# Stepwise redesign of a minibinder against a PH domain-containing protein

The target was a PH domain-containing protein from Spiruromorpha.

Target sequence: MEPVHDGTVHVFQGRFFSKWKRFKGAIFEENMTGRARLEIYTSDSQLAALTPSKSILLGECVAIRIVHFRNTINNDNRIIQIQPRNAPVLLIAVENVEEWHYVLCKVAFPDQVISWLLGLFL

Starting binder: SVEELIKEIEEAADKVKPEDRESAAKSLEFFKKDLQKQAAKEKAEGLSTPKAERDMEELISAVEQIIARLQN

Computed backbone of the complex, before any changes:
Amino acid sequence: MEPVHDGTVHVFQGRFFSKWKRFKGAIFEENMTGRARLEIYTSDSQLAALTPSKSILLGECVAIRIVHFRNTINNDNRIIQIQPRNAPVLLIAVENVEEWHYVLCKVAFPDQVISWLLGLFL
Amino acid sequence: SVEELIKEIEEAADKVKPEDRESAAKSLEFFKKDLQKQAAKEKAEGLSTPKAERDMEELISAVEQIIARLQN
């Protein structure tokens, strides 16, 4: 099983401490072995063993947006907000925001590519 | 149809705010790369038809033109 995209993600950790923690993130398309998802790993060895610390079902997300959020990770303060239908929002900071957003949306909303591409900047 | 899809992308691109044009162009570059990858895969697997190839070429060309307009 190969992810369609992976790399370093920083995840916003605290409502009280405003902290970011570094993880490895991997995006998987839906297939026979699993649902479309973003998996979060604490290390390269956890990723290699396929033992994620957290898994977000992308098919159950209602929105994935690039937003402005003051942070110590990205100089332009642009991060990705991931909103599952029935779970708290996840905020992630990544180096290539457009690439991560494109891949996340393609996996989460595959039948709506034009809709989310157009909504990006309206 | 491919013509309708192109029209939708063009209309959306025309609404992009000036400060967002570079980011929109980057997102469309990823879309273009996916289209090229899909076309190559279909050809390699023997699944393409002359019509499907022409439609894909037309779409890719239109996306390239839209990207160029956003960057100007």
């Amino acid at each position: 099983m190969e992810p369609v995209h992976d790399g370093t993600v920083h995840v916003f950790q605290g409502r009280f401490f405003s902290k970011w923690k570094r993880f490895k993130g991997a995006i998987f398309e839906e297939n026979m072995t699993g649902r479309a998802r973003l998996e979060i790993y604490t290390s390269d060895s956890q990723l290699a063993a396929l033992t994620p610390s957290k898994s977000i079902l992308l098919g159950e997300c209602v929105a994935i947006r690039i937003v402005h959020f003051r942070n110590t990770i990205n100089n332009d303060n642009r991060i990705i907000q991931i909103q599952p239908r029935n779970a708290p929002v996840l905020l992630i900071a990544v180096e290539n925001v457009e690439e991560w957003h494109y891949v996340l949306c393609k996996v989460a909303f595959p039948d709506q590519v034009i809709s989310w591409l157009l909504g990006l900047f309206l | 149809s491919v013509e309708e899809l192109i029209k939708e992308i063009e209309e959306a691109a025309d609404k992009v705010k000036p400060e967002d044009r570079e980011s929109a162009a980057k997102s469309l570059e990823f879309f273009k790369k996916d289209l090229q990858k899909q076309a190559a895969k279909e050809k390699a697997e023997g699944l393409s038809t002359p019509k499907a190839e022409r439609d894909m070429e037309e779409l890719i060309s239109a996306v390239e033109q839209i990207i160029a307009r956003l960057q100007n």

All structures and outcomes were computed, and none was measured experimentally.

## Step 1: p.Ser23Asn/p.Lys26Arg

In the binder's second helix, Ser23 hydrogen-bonded to target Glu98, and Lys26 lay against the same glutamate. The pair of swaps was disfavored by the calculation. No reliable binding mode emerged, leaving the cause unclear.

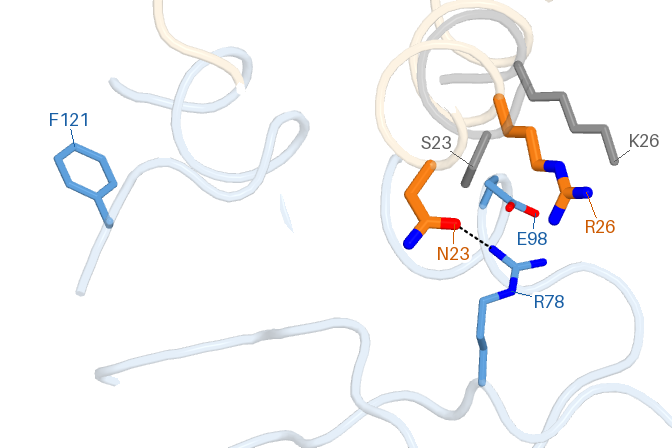
Swaps p.Ser23Asn/p.Lys26Arg near target Arg78, Glu98 and Phe121, with old side chains gray, new ones orange and target residues blue. Here and below, any dashes link polar atoms that lie close in one sampled model; the description keeps to bonds found in a majority of the models.

## Step 2: p.Ala24Tyr/p.Ser27Trp/p.Leu28Asn

On the same helix, Ala24 rested on target Phe121, Ser27 grazed target Glu98, Tyr102, Leu117 and Leu120, and Leu28 brushed Leu117. The variant was a poorer predicted binder. It could not be placed with confidence; two large rings may have crowded the interface.

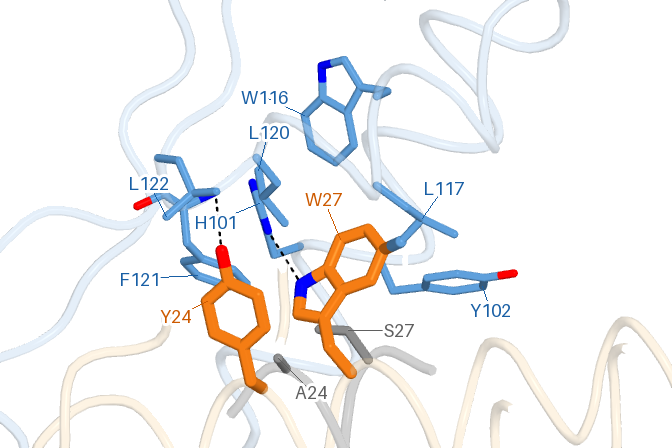
Swaps p.Ala24Tyr/p.Ser27Trp near target Tyr102, Leu117, Leu120 and Phe121.

## Step 3: p.Leu5Phe/p.Lys26Leu

Binder Leu5, in the first helix, contacted target Ile114, while Lys26 leaned on target Glu98. Predicted binding was essentially unchanged, and the starting sequence remained the working design. Both replacements kept their partners, suggesting that other hydrophobic side chains could supply this packing.

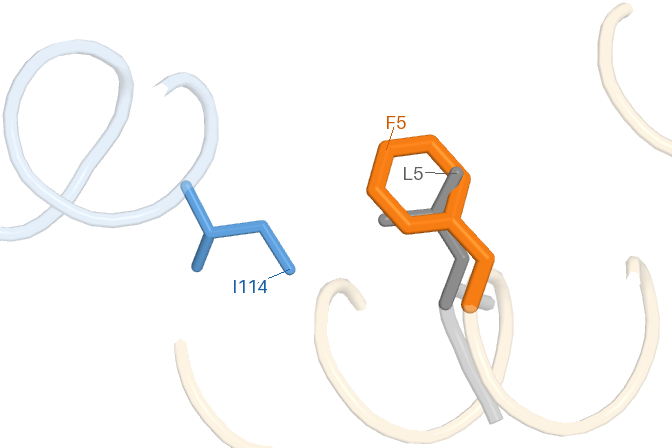
Swap p.Leu5Phe beside target Ile114.

## Step 4: p.Phe30Leu/p.Glu58Ile

Phe30, in the binder's second helix, covered target Glu98, Glu99 and Tyr102; Glu58, in the third, had no persistent target contact. The calculation favored this variant, which became the working design. Leu30 retained only Glu99 and Tyr102, and Ile58 stayed off the interface, so the contacts did not explain the gain.

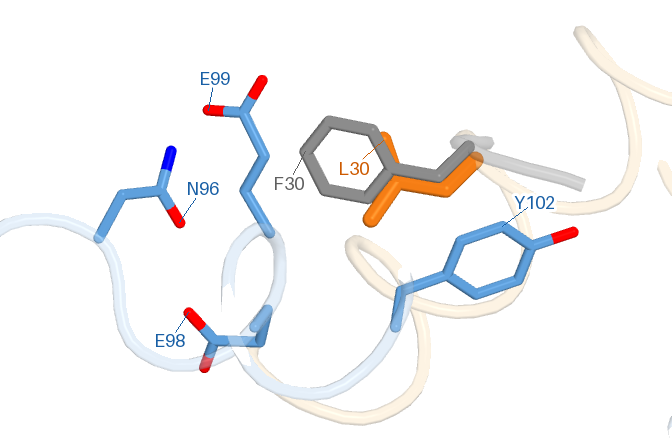
Swap p.Phe30Leu beside target Glu98, Glu99 and Tyr102.

## Step 5: p.Glu8Lys/p.Leu30Tyr

Binder Glu8, in the first helix, skimmed target Leu118, and Leu30 sat against target Glu99 and Tyr102. These swaps were predicted to destabilize the complex. Lys8 remained peripheral, while Tyr30 added packing on target Glu98 and a hydrogen bond to target Asn96. However, binder Ala12 and Leu28 lost target Phe121, which may have outweighed those additions.

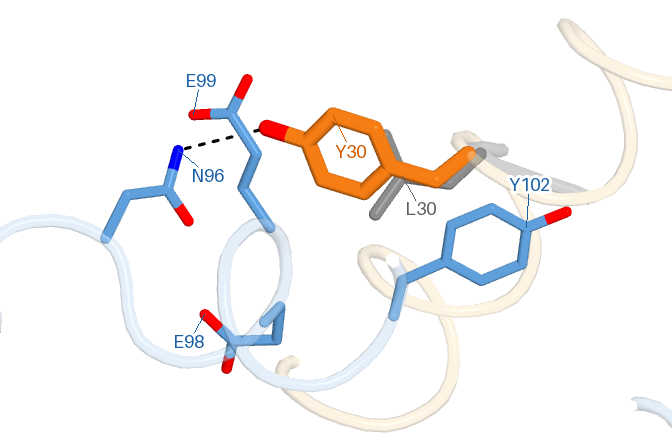
Swap p.Leu30Tyr with target Asn96, Glu98, Glu99 and Tyr102.

## Step 6: p.Val16Leu/p.Lys26Arg/p.Ser27Ala

Val16, in a binder loop, touched target Phe121, Lys26 met target Glu98, and Ser27 made only glancing contacts. A poorer predicted binder resulted. Leu16 kept Phe121, Arg26 formed a salt bridge with Glu98, and Ala27 made little contact. Binder Ile9 lost target Leu118, a hydrophobic contact that the salt bridge perhaps could not replace.

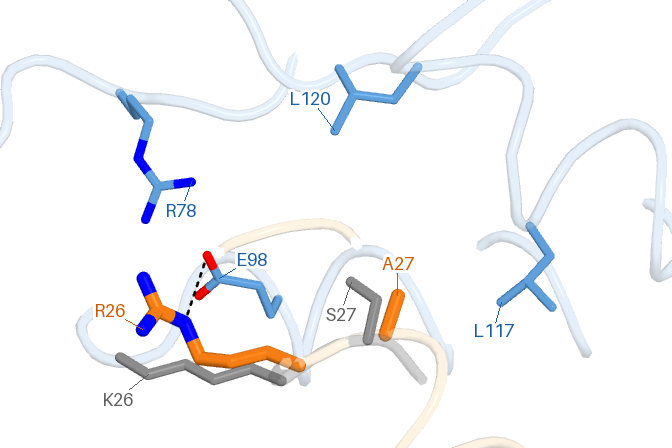
Swaps p.Lys26Arg/p.Ser27Ala near target Arg78, Glu98, Leu117 and Leu120.

## Step 7: p.Ala12Trp/p.Ala13Trp/p.Phe31Met

In the binder's first helix, Ala12 sat on target Phe121 and Ala13 grazed it; Phe31, in the second, engaged target Val113, Ile114 and Leu117. The combination was strongly disfavored by the calculation. Trp12 moved to target Leu118 and Leu122, hydrogen-bonding to the Leu118 backbone, while Trp13 found no lasting partner. Met31 lost Val113, and Phe121 traded binder Leu28 for Asp20 and Ser23. The added bulk probably disturbed a close hydrophobic fit.

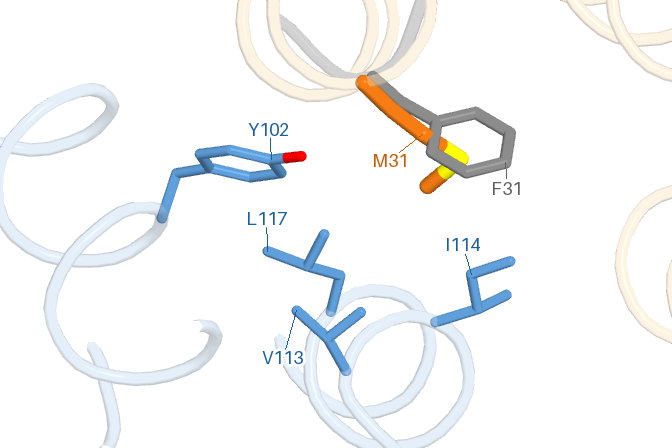
Swap p.Phe31Met beside target Tyr102, Val113, Ile114 and Leu117.

## Step 8: p.Ala12Leu/p.Ser27Leu/p.Leu30Gly

Binder Ala12 contacted target Phe121, Ser27 lay at the edge of contact, and Leu30 met target Glu99 and Tyr102. The swaps were predicted to destabilize the complex greatly. No dependable arrangement was found. Glycine removes side-chain packing and tends to weaken helices, but its share of the loss was not isolated.

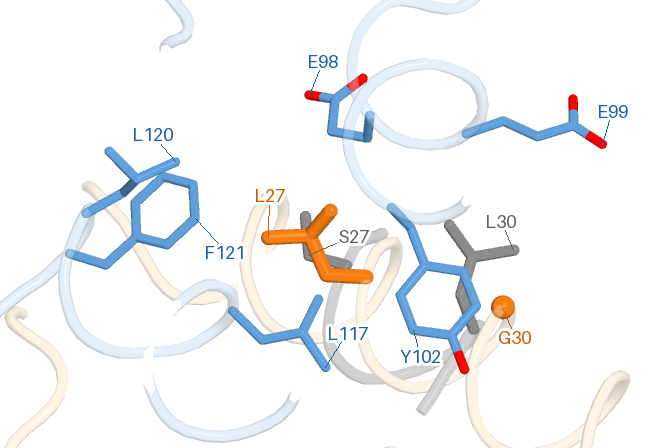
Swaps p.Ser27Leu/p.Leu30Gly near target Glu98, Glu99, Tyr102 and Leu117.

## Step 9: p.Lys26Arg/p.Phe31Met

Binder Lys26 adjoined target Glu98, and Phe31 spanned target Val113, Ile114 and Leu117. The calculation disfavored the pair. Arg26 formed a salt bridge with Glu98 but approached the like-charged target Arg78. Met31 exchanged all three aliphatic partners for target Tyr102, and binder Ile9 slid from target Leu118 to Ile114. Repulsion and lost packing were both plausible causes.

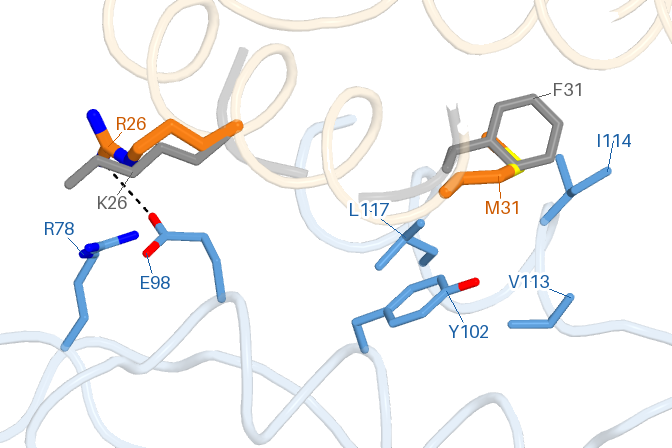
Swaps p.Lys26Arg/p.Phe31Met with target Arg78, Glu98, Tyr102, Val113, Ile114 and Leu117.

## Step 10: p.Leu28Ala/p.Leu30Phe

In the working design, Leu28 contacted target Phe121, and Leu30 contacted target Glu99 and Tyr102. This variant was a much poorer predicted binder, and its position on the target was uncertain. Since the starting binder had accommodated Phe30, shortening Leu28 was the likelier cause in this background.

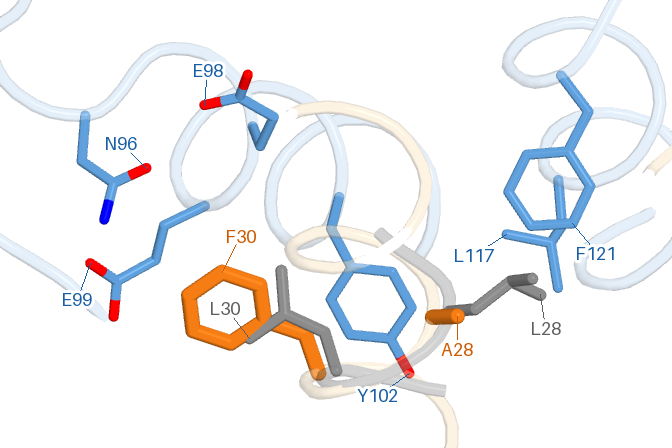
Swaps p.Leu28Ala/p.Leu30Phe near target Glu99, Tyr102, Leu117 and Phe121.

## Step 11: p.Lys17Ala/p.Ser27Tyr/p.Leu30Phe

Lys17, in a binder loop, had no regular partner. Ser27 only skirted target Glu98, Tyr102, Leu117 and Leu120, and Leu30 lay on Glu99 and Tyr102. The calculation strongly favored these swaps, and all three entered the working design.

Tyr27 packed against Glu98, Tyr102 and Leu120 and hydrogen-bonded to target His101. Phe30 regained Glu98, while Ala17 stayed off the interface. Binder Lys26 gained a salt bridge to Glu98 and Phe31 recovered Tyr102, although Ser23 lost its packing on Glu98. Tyrosine probably filled space that serine had left empty, but its contribution was not tested alone.

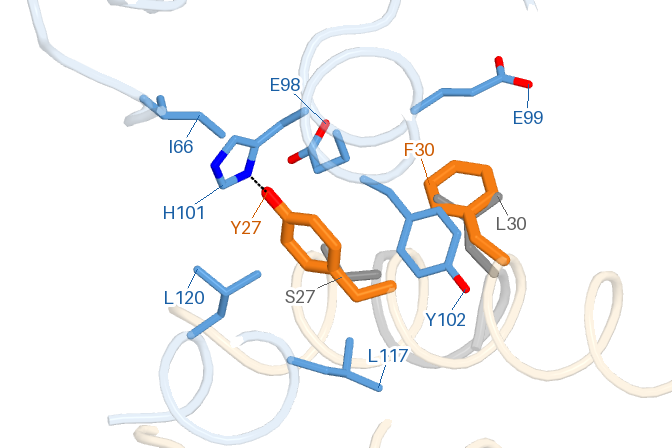
Swaps p.Ser27Tyr/p.Leu30Phe with target Glu98, Glu99, His101, Tyr102 and Leu120.

## Step 12: p.Leu5Gln/p.Tyr27Gly

Binder Leu5 rested on target Ile114, and Tyr27 linked target Glu98, His101, Tyr102 and Leu120. Replacing both was predicted to destabilize the complex. Gln5 made no sustained contact, and Gly27 made only faint ones. The binder shifted, with Ala12 losing target Leu118 and Phe121 and Ser23 hydrogen-bonding to target Arg78. Two anchoring points had apparently been removed together.

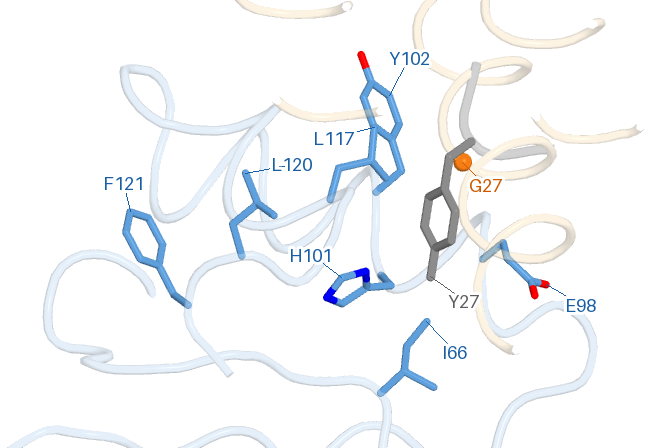
Swap p.Tyr27Gly near target Glu98, His101, Tyr102 and Leu120.

## Step 13: p.Ser23Glu/p.Lys26Arg/p.Tyr27Ser

All three binder residues engaged target Glu98: Ser23 by a hydrogen bond, Lys26 by a salt bridge and Tyr27 through its ring. Predicted binding was far poorer, and no credible complex was modelled. Glu23 may have repelled Glu98, compounding the loss of the ring.

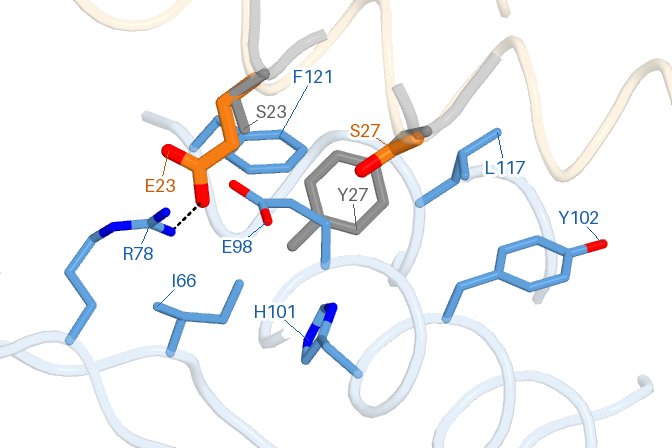
Swaps p.Ser23Glu/p.Tyr27Ser near target Arg78, Glu98, His101 and Tyr102.

## Step 14: p.Lys15Thr/p.Tyr27Ile/p.Phe30Ala

Lys15, in the binder's first helix, brushed target Phe121 and Leu122, while Tyr27 and Phe30 shared target Glu98 and Tyr102. The variant was heavily disfavored by the calculation. Its placement was unresolved, plausibly because smaller side chains could not cover the surface that both rings had buried.

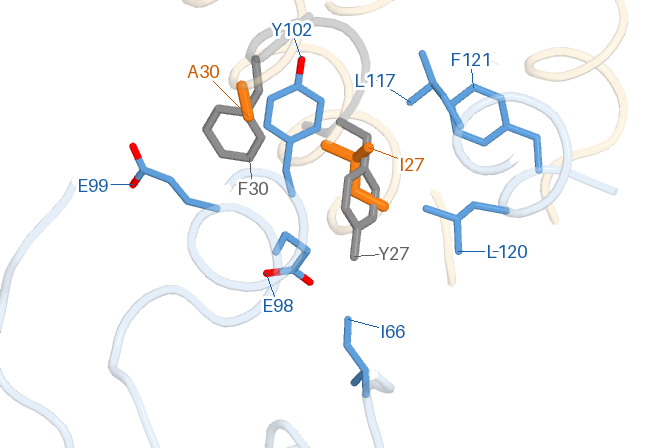
Swaps p.Tyr27Ile/p.Phe30Ala near target Glu98, Glu99, Tyr102 and Leu120.

## Step 15: p.Val16Ala/p.Phe30Ile

Binder Val16 met target Phe121, and Phe30 lay across target Glu98, Glu99 and Tyr102. The swaps gave a poorer predicted binder. Ile30 kept all three partners, but Ala16 scarcely reached Phe121. Binder Ala12 lost target Leu118, and Ser23 and Lys26 lost their polar bonds to Glu98, suggesting a generally looser fit.

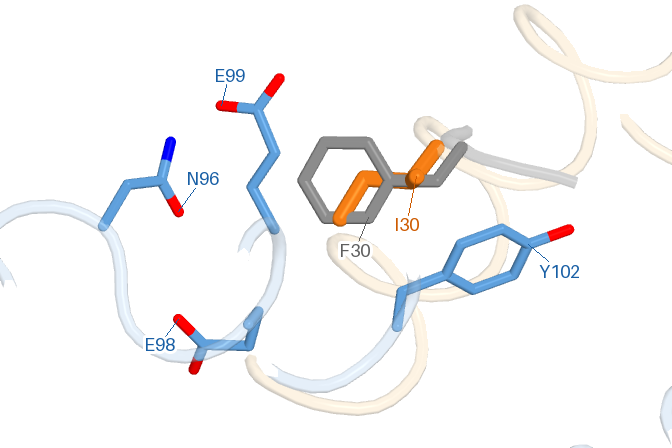
Swap p.Phe30Ile beside target Glu98, Glu99 and Tyr102.

## Step 16: p.Lys26Ile/p.Leu28Ala/p.Phe30Tyr

Binder Lys26 paired with target Glu98, Leu28 touched target Phe121, and Phe30 covered target Glu98, Glu99 and Tyr102. The calculation was about neutral, and the swaps were not carried forward. Ile26 kept only packing on Glu98, Ala28 made a backbone-to-backbone hydrogen bond with target Leu117, and Tyr30 added a hydrogen bond to target Asn96. The binder shifted, and its first helix lost contacts with target Ile114 and Leu118, while Tyr27 gained Leu118 and Gly119. Gains and losses apparently balanced.

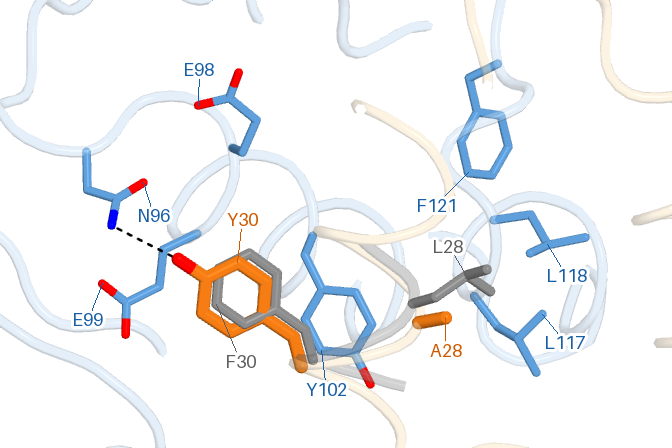
Swaps p.Leu28Ala/p.Phe30Tyr near target Asn96, Tyr102, Leu117 and Phe121.

## Final design

The best design came from step 11 and carried p.Lys17Ala/p.Ser27Tyr/p.Glu58Ile, with position 30 back to phenylalanine. It was a far better predicted binder than the start, and its interface was modelled with confidence.

Final binder: SVEELIKEIEEAADKVAPEDRESAAKYLEFFKKDLQKQAAKEKAEGLSTPKAERDMEILISAVEQIIARLQN

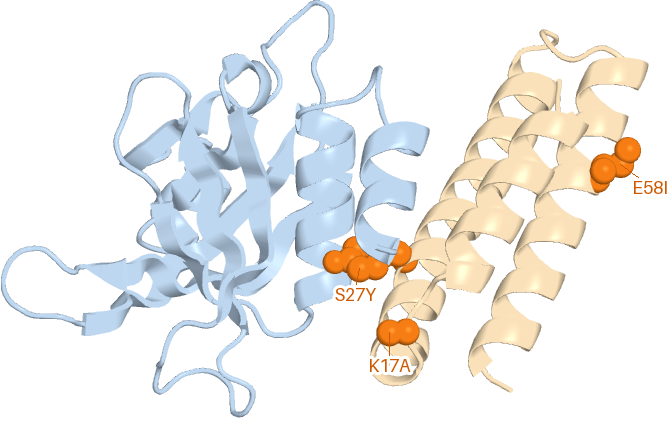
The final complex, with the target pale blue, the binder pale orange and side chains differing from the start as orange spheres.

## What the predictions favored

Around target Glu98, Glu99, His101 and Tyr102, the predictions favored a tyrosine at binder position 27, able both to pack and to hydrogen-bond, beside a large hydrophobic residue at 30. Phenylalanine served there, although leucine and tyrosine worked in some combinations. Binder Ser23 and Lys26 supplied polar bonds to Glu98, as Asp34 did to target Tyr102 and Lys106; position 26 also tolerated aliphatic residues.

The target's hydrophobic stretch from Val113 to Phe121 was best matched by binder Phe31, supported by Leu5, Ile9, Val16 and Leu28, with small alanines at 12 and 24.

The calculation disfavored every variant that enlarged those alanines, removed Tyr27, put glycine or alanine at 30, or introduced Met31, Arg26, or asparagine or glutamate at 23. Because swaps always came in groups, these preferences remained inferences.